Student: The target is Probable Fe(2+)-trafficking protein: MQRIIFCEYEQRDTEGLDFVPYPGELGQKIFACIGKVGWAAWLVHQTMLINENRLSPRNPSHRAFLEEELNKFLFERRVAKPEGYIEPDA

The starting nanobody, numbered sequentially like the target, is: EVQLVESGGGVVQPGGSLRLSCAASGFTTPPLMMYWYRQAAGIERELIASILGGDFPEYVDSVKGRFTISRDNSENTMYLQMNSLRAEDTGLYYCAALRILSPRRGTSSVYWGQGTLVTVSS

Modelled complex:
């Protein structure tokens, strides 16, 4: 039985994750509100951020940066622009 | 066929150590993320540690400083070194792997092992 959720990233009903993918309250929010497509997109984006910014796994500030970017990417992508624009396929 | 097989579970006393292994086979490309989850009786399965590639571990607060996740890319094996074990660490430990099938389409697959039991009791 597929679990269908409203995905805040895709802004549509879609298949949710079968597991909580991130620790803490943020992980519960992702589980409830982000579909498989949105999570996969974030993981790809995260890899790009790590490579482009040369992030170090030992640096707590870099880990905090990634968590902040996670929130922006999944939940705060709504920008103050005309809603009529067609965004690139994400 | 993709398979994940956990091993290394057992019975230990509080303060003891265990090293869990997760052997991954059947992957044509290495999975992007690998995870350790645990499930205690009467509780939903919880994430305890994850690793992106071989370099970016994350942990829940309850295991930070005690558990270390690592991954050997040449062997397709993930490890969880568990030190200073406590009774609350008792549970069935699962590994999981996420592979991105199509970044453009956003498709992915998640694979699970069957679990290895860890019991911490005095």

Tutor: All structures and binding effects here are predicted rather than measured.

Student: Does F56I render the binder less effective at binding the target?

Tutor: Yes, it is predicted to be less effective. In the binder's CDR2, Phe56 rests against target Ile50, Leu55, Ser56, Pro57 and Leu66. With isoleucine, no reliable binding arrangement emerges. A smaller, branched side chain probably cannot span this largely nonpolar patch as a ring does. The starting design remains our reference, the best so far.

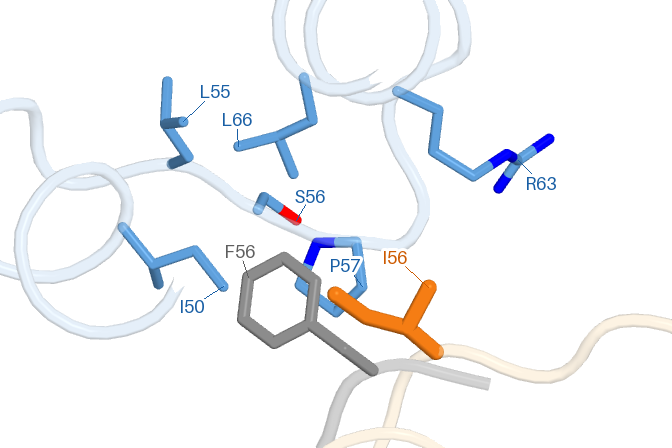
F56I near target Ile50, Pro57 and Leu66, with the old side chain gray, the new one orange and target residues blue. Each close-up shows one of several predicted models, with close polar atoms joined by dashes; the text follows the consensus of the predictions, so the two can differ.

Student: How does R104P stack up against the reference on binding?

Tutor: Roughly level in the predictions, so it is not kept. Neither residue at this CDR3 position touches the target consistently. Elsewhere, binder Tyr35 and Leu98 meet target Phe19, and binder Ser108 hydrogen-bonds to the target's Lys36 backbone, while binder Pro103 leaves target Val44, with no evident net benefit.

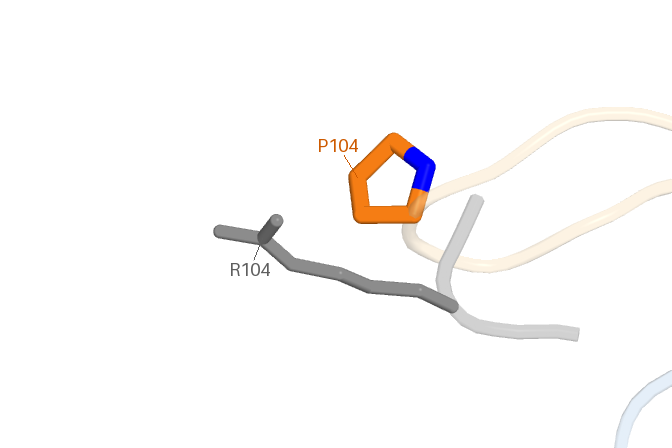
R104P, with no target residue close enough to draw.

Student: Is L98Y worth pursuing for binding?

Tutor: Yes, it is predicted to bind better. Leu98 in CDR3 touches only target Leu43, whereas tyrosine also reaches Phe19 and Trp39. Binder Tyr35 additionally settles against target Phe19 and Pro21. The larger ring seems to suit this aromatic neighborhood, and the variant becomes the reference.

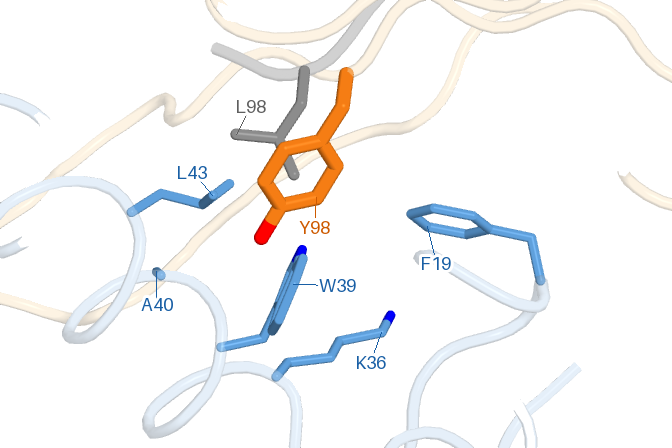
L98Y beside target Phe19, Trp39 and Leu43.

Student: Does F56W compromise recognition of the target?

Tutor: No, modelled recognition improves. Tryptophan keeps phenylalanine's partners and adds target Arg63. That arginine also gains a salt bridge to binder Glu58 and a hydrogen bond to the backbone of binder Pro57, which now touches the target's own Pro57. The broader ring may both fill the patch and seat the loop better. Trp56 is carried forward.

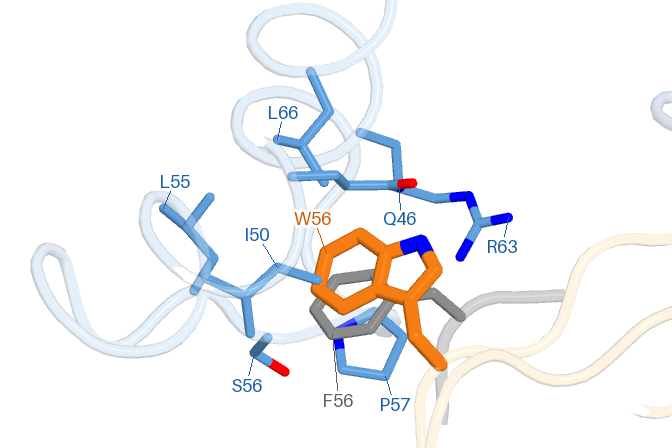
F56W among target Ile50, Pro57, Arg63 and Leu66.

Student: Is E58N expected to be affinity-enhancing or affinity-reducing?

Tutor: Expected to be neither. Glu58 in CDR2 lies against target Tyr22 and Pro23 and pairs with Arg63. Asparagine keeps Pro23 and hydrogen-bonds to Arg63, though binder Trp56 loses contact with that arginine. The negative charge appears dispensable, but the reference retains Glu58.

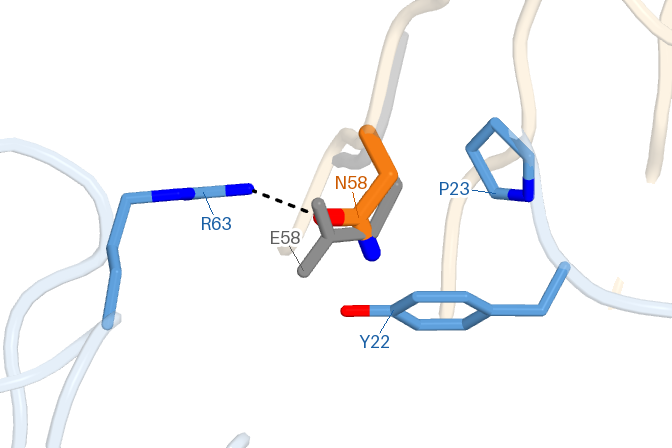
E58N with target Tyr22, Pro23 and Arg63.

Student: Is binding preserved, improved, or reduced following W56N?

Tutor: Predicted binding is greatly reduced, and the binder has no dependable placement. Small, polar asparagine is presumably a poor cover for target Ile50, Leu55 and Leu66. Trp56 stays.

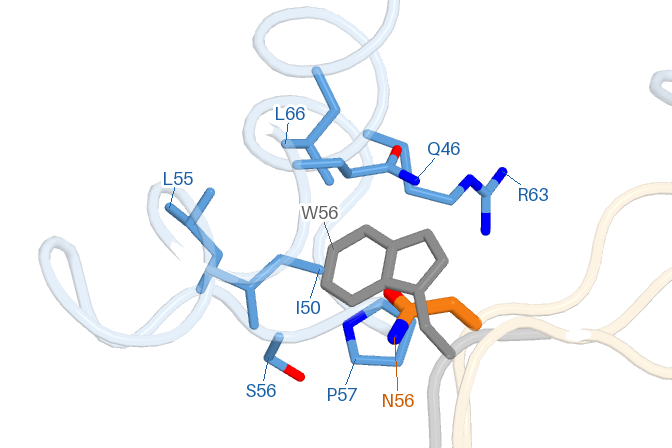
W56N near target Ile50, Leu55 and Leu66.

Student: Does R105H make the binder less effective?

Tutor: No, it is computed to be about equally effective. Both residues at this CDR3 position only graze target Val37, so there is probably little to gain or lose. The reference is unchanged.

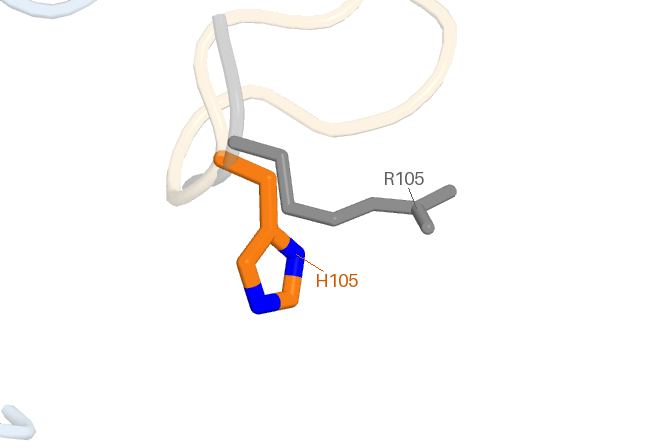
R105H, with no target residue within drawing range.

Student: How does L52W+W56I+S108D compare with the reference?

Tutor: Far behind on predicted binding, so it is dropped. In the reference, binder Leu52 meets target Gln46, Trp56 covers its patch, and Ser108 in CDR3 skims target Lys36. The variant cannot be placed with confidence. Losing the ring at 56 is a plausible cause, given F56I, but this trial cannot separate the three mutations.

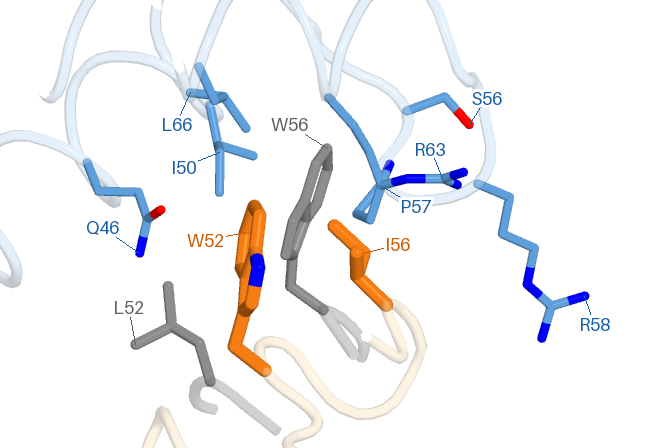
W56I and L52W near target Gln46, Ile50, Pro57 and Leu66.

Student: Is W56P worth pursuing?

Tutor: No, it is predicted to bind far worse, with no convincing complex. Proline lacks tryptophan's broad face for the surface around target Ile50 and Leu66, and it may also distort CDR2 by restricting the backbone. The reference stands.

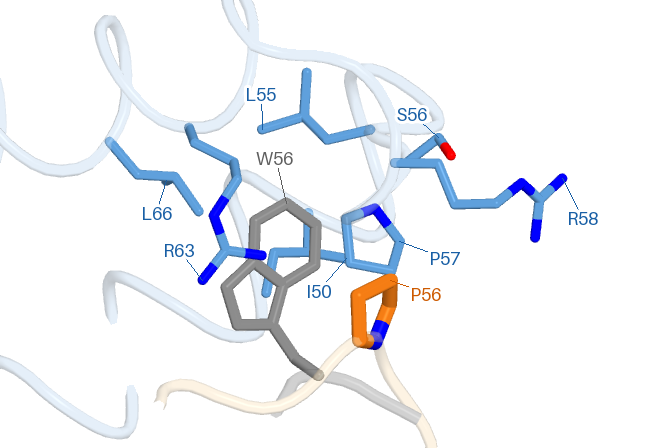
W56P laid onto the reference pose, near target Ile50, Pro57 and Leu66.

Student: Does Y35K compromise recognition?

Tutor: Yes, predicted recognition is severely compromised. Tyr35 in CDR1 lies against target Phe19 and Pro21, while the lysine variant has no trustworthy placement. Putting a flexible, charged chain where a ring meets nonpolar partners is probably costly. Tyr35 stays.

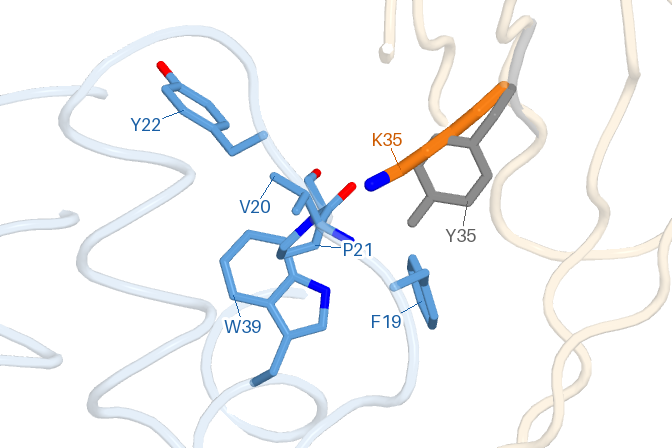
Y35K laid onto the reference pose, near target Phe19, Pro21 and Trp39.

Student: Should we expect W56L to enhance or reduce affinity?

Tutor: It is expected to reduce it sharply. Leucine keeps target Ile50, Pro57 and Leu66 and adds Gln46, but loses Leu55, Ser56 and Arg63. Binder Pro57 and Glu58 also lose their bonds to that arginine, while binder Leu47 gains target Val20. Being nonpolar seems insufficient here without a ring's breadth, and the reference keeps Trp56.

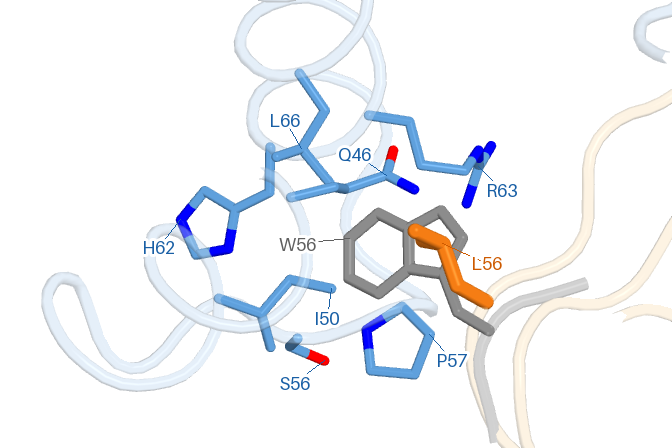
W56L near target Gln46, Ile50, Pro57, Arg63 and Leu66.

Student: Following G106L, is binding preserved, improved, or reduced?

Tutor: Improved, by prediction. Gly106 in CDR3 only brushes target Lys36 and Val37, whereas leucine nestles against Val37, Ala40 and Ala41. Those small helical alanines likely leave room for a nonpolar side chain. Binder Met33 loses target Leu43, and the two Pro57 residues separate, yet this becomes the reference.

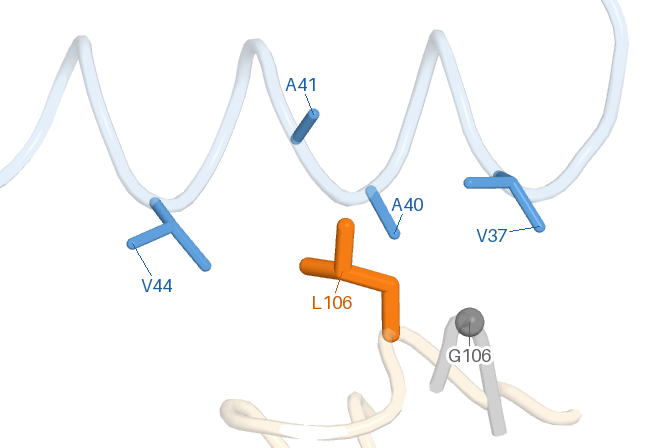
G106L by target Val37, Ala40 and Ala41, with the old binder laid onto the new pose.

Student: Does W56Q render the binder less effective?

Tutor: Yes, it is predicted to be less effective. Of tryptophan's target partners, glutamine keeps only Pro57. Binder Tyr37 also loses target Phe19, and binder Leu52 loses target Gln46. Contacts gained by binder Met33, Tyr35 and Ser50 apparently cannot make up for uncovering the nonpolar patch. Trp56 remains.

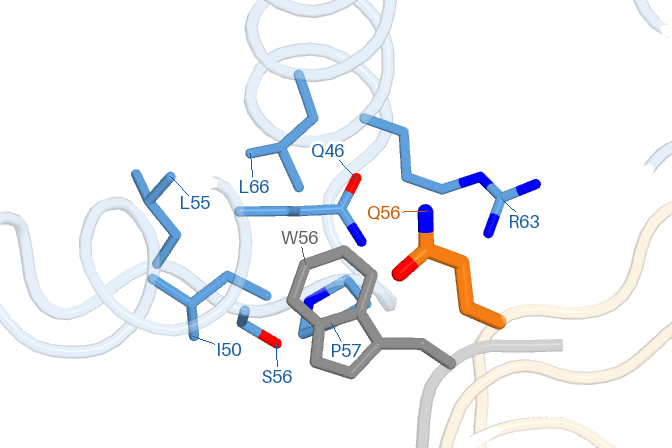
W56Q near target Ile50, Pro57 and Leu66.

Student: How does P30I+L52F+E58N stack up against the reference?

Tutor: Ahead of it on predicted binding, and all three mutations enter the reference. In CDR2, Leu52 touches just target Gln46, while Phe52 adds Leu43, Thr47 and Ile50. Asn58 trades the salt bridge to target Arg63 for a hydrogen bond, and position 30 in CDR1 makes no lasting contact either way. Binder Met33, Tyr35 and Ser50 gain contacts, while binder Tyr37 loses target Phe19. Phe52's wider reach along the helix is a tempting explanation, since E58N alone changed little earlier, but no variant isolates it.

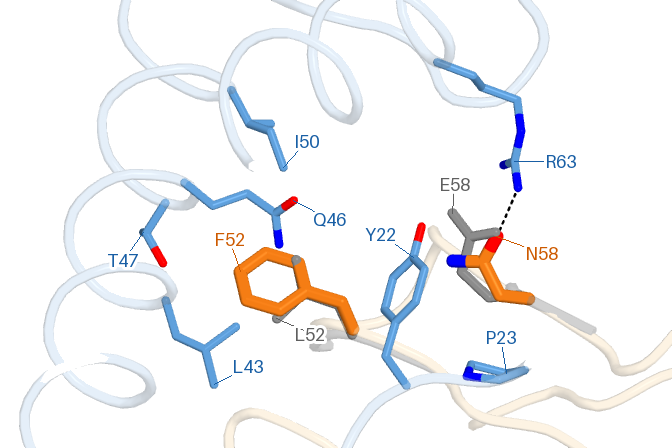
E58N and L52F with target Tyr22, Leu43, Gln46, Thr47, Ile50 and Arg63.

Student: Is V110I worth pursuing?

Tutor: Not for binding, which is computed to be about the same. Either side chain at this CDR3 position leans on target Phe19, so the extra carbon finds no new partner. Binder Ser50 loses target Pro23, and binder Asn58 loses target Tyr22, at no apparent cost. Val110 stays.

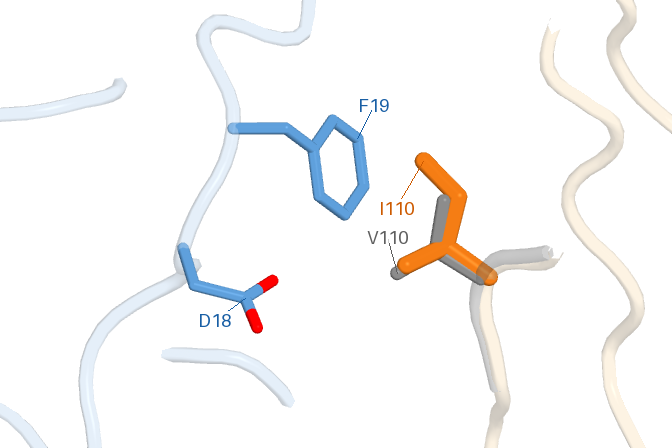
V110I beside target Asp18 and Phe19.

Student: Does Y35F+F52Y+L106I compromise recognition of the target?

Tutor: Yes, modelled recognition suffers, and the variant is set aside. Binder Phe35 keeps target Phe19 and Pro21 but loses tyrosine's hydrogen bond to the Pro21 backbone. Binder Tyr52 gains hydrogen bonds to target Leu43 and Thr47 but gives up packing against Gln46 and Thr47. Binder Ile106 keeps leucine's partners, and binder Ser50 leaves target Pro23. No single mutation can be blamed, but added hydrogen bonds evidently do not guarantee improvement.

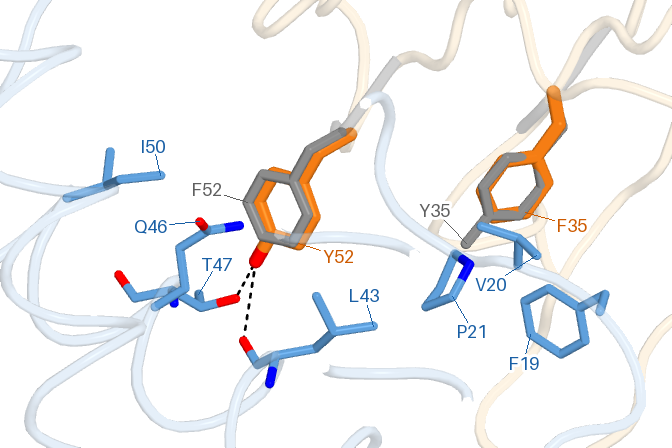
F52Y and Y35F with target Phe19, Pro21, Leu43 and Thr47.

Student: Is I100F expected to enhance or reduce affinity?

Tutor: It is expected to reduce it. Ile100 in CDR3 touches target Ala40, and phenylalanine adds Val44. However, binder Tyr35 loses its hydrogen bond to target Pro21, and binder Ser50 loses target Pro23. The bulkier ring may nudge the binder away from that loop. Ile100 stays.

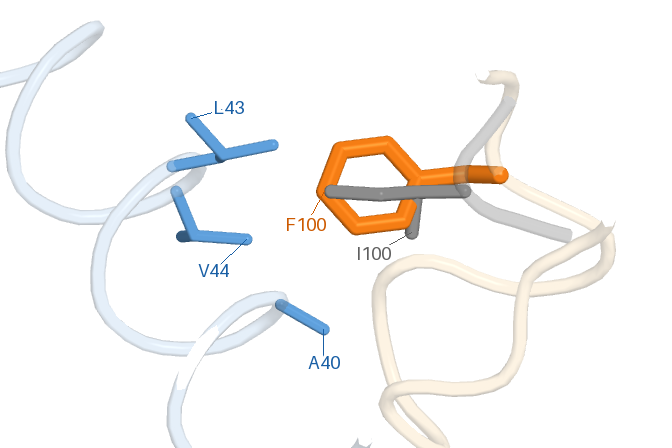
I100F near target Ala40, Leu43 and Val44.

Student: Which design is best overall?

Tutor: The one carrying P30I+L52F+F56W+E58N+L98Y+G106L. It is predicted to bind far better than the start, with a confidently modelled interface: EVQLVESGGGVVQPGGSLRLSCAASGFTTIPLMMYWYRQAAGIERELIASIFGGDWPNYVDSVKGRFTISRDNSENTMYLQMNSLRAEDTGLYYCAAYRILSPRRLTSSVYWGQGTLVTVSS

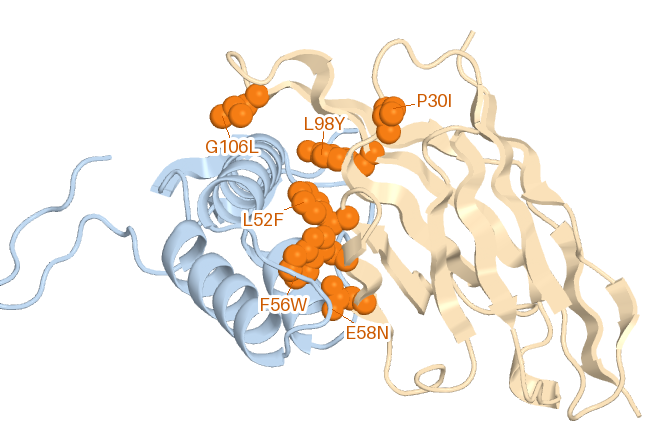
The final complex, with the target pale blue, the binder pale orange and side chains that differ from the start as orange spheres.

Student: What does this target want from a binder?

Tutor: The predictions favor aromatic side chains fitted to its nonpolar surfaces. At binder position 56, tryptophan does best against target Ile50, Leu55, Pro57, Arg63 and Leu66. They also favor tyrosine at 98 against target Phe19, Trp39 and Leu43, tyrosine at 35 against target Phe19 and Pro21, and leucine at 106 over target Val37, Ala40 and Ala41. Phenylalanine at 52 appears to suit the target helix, though it is supported only in combination. Position 58 accepts glutamate or asparagine opposite target Arg63, and the mutations tried at 104, 105 and 110 matter little.

The predictions argue against aliphatic, polar or proline replacements at 56, lysine at 35 and phenylalanine at 100. Extra bulk seems to help only where the target has room for it.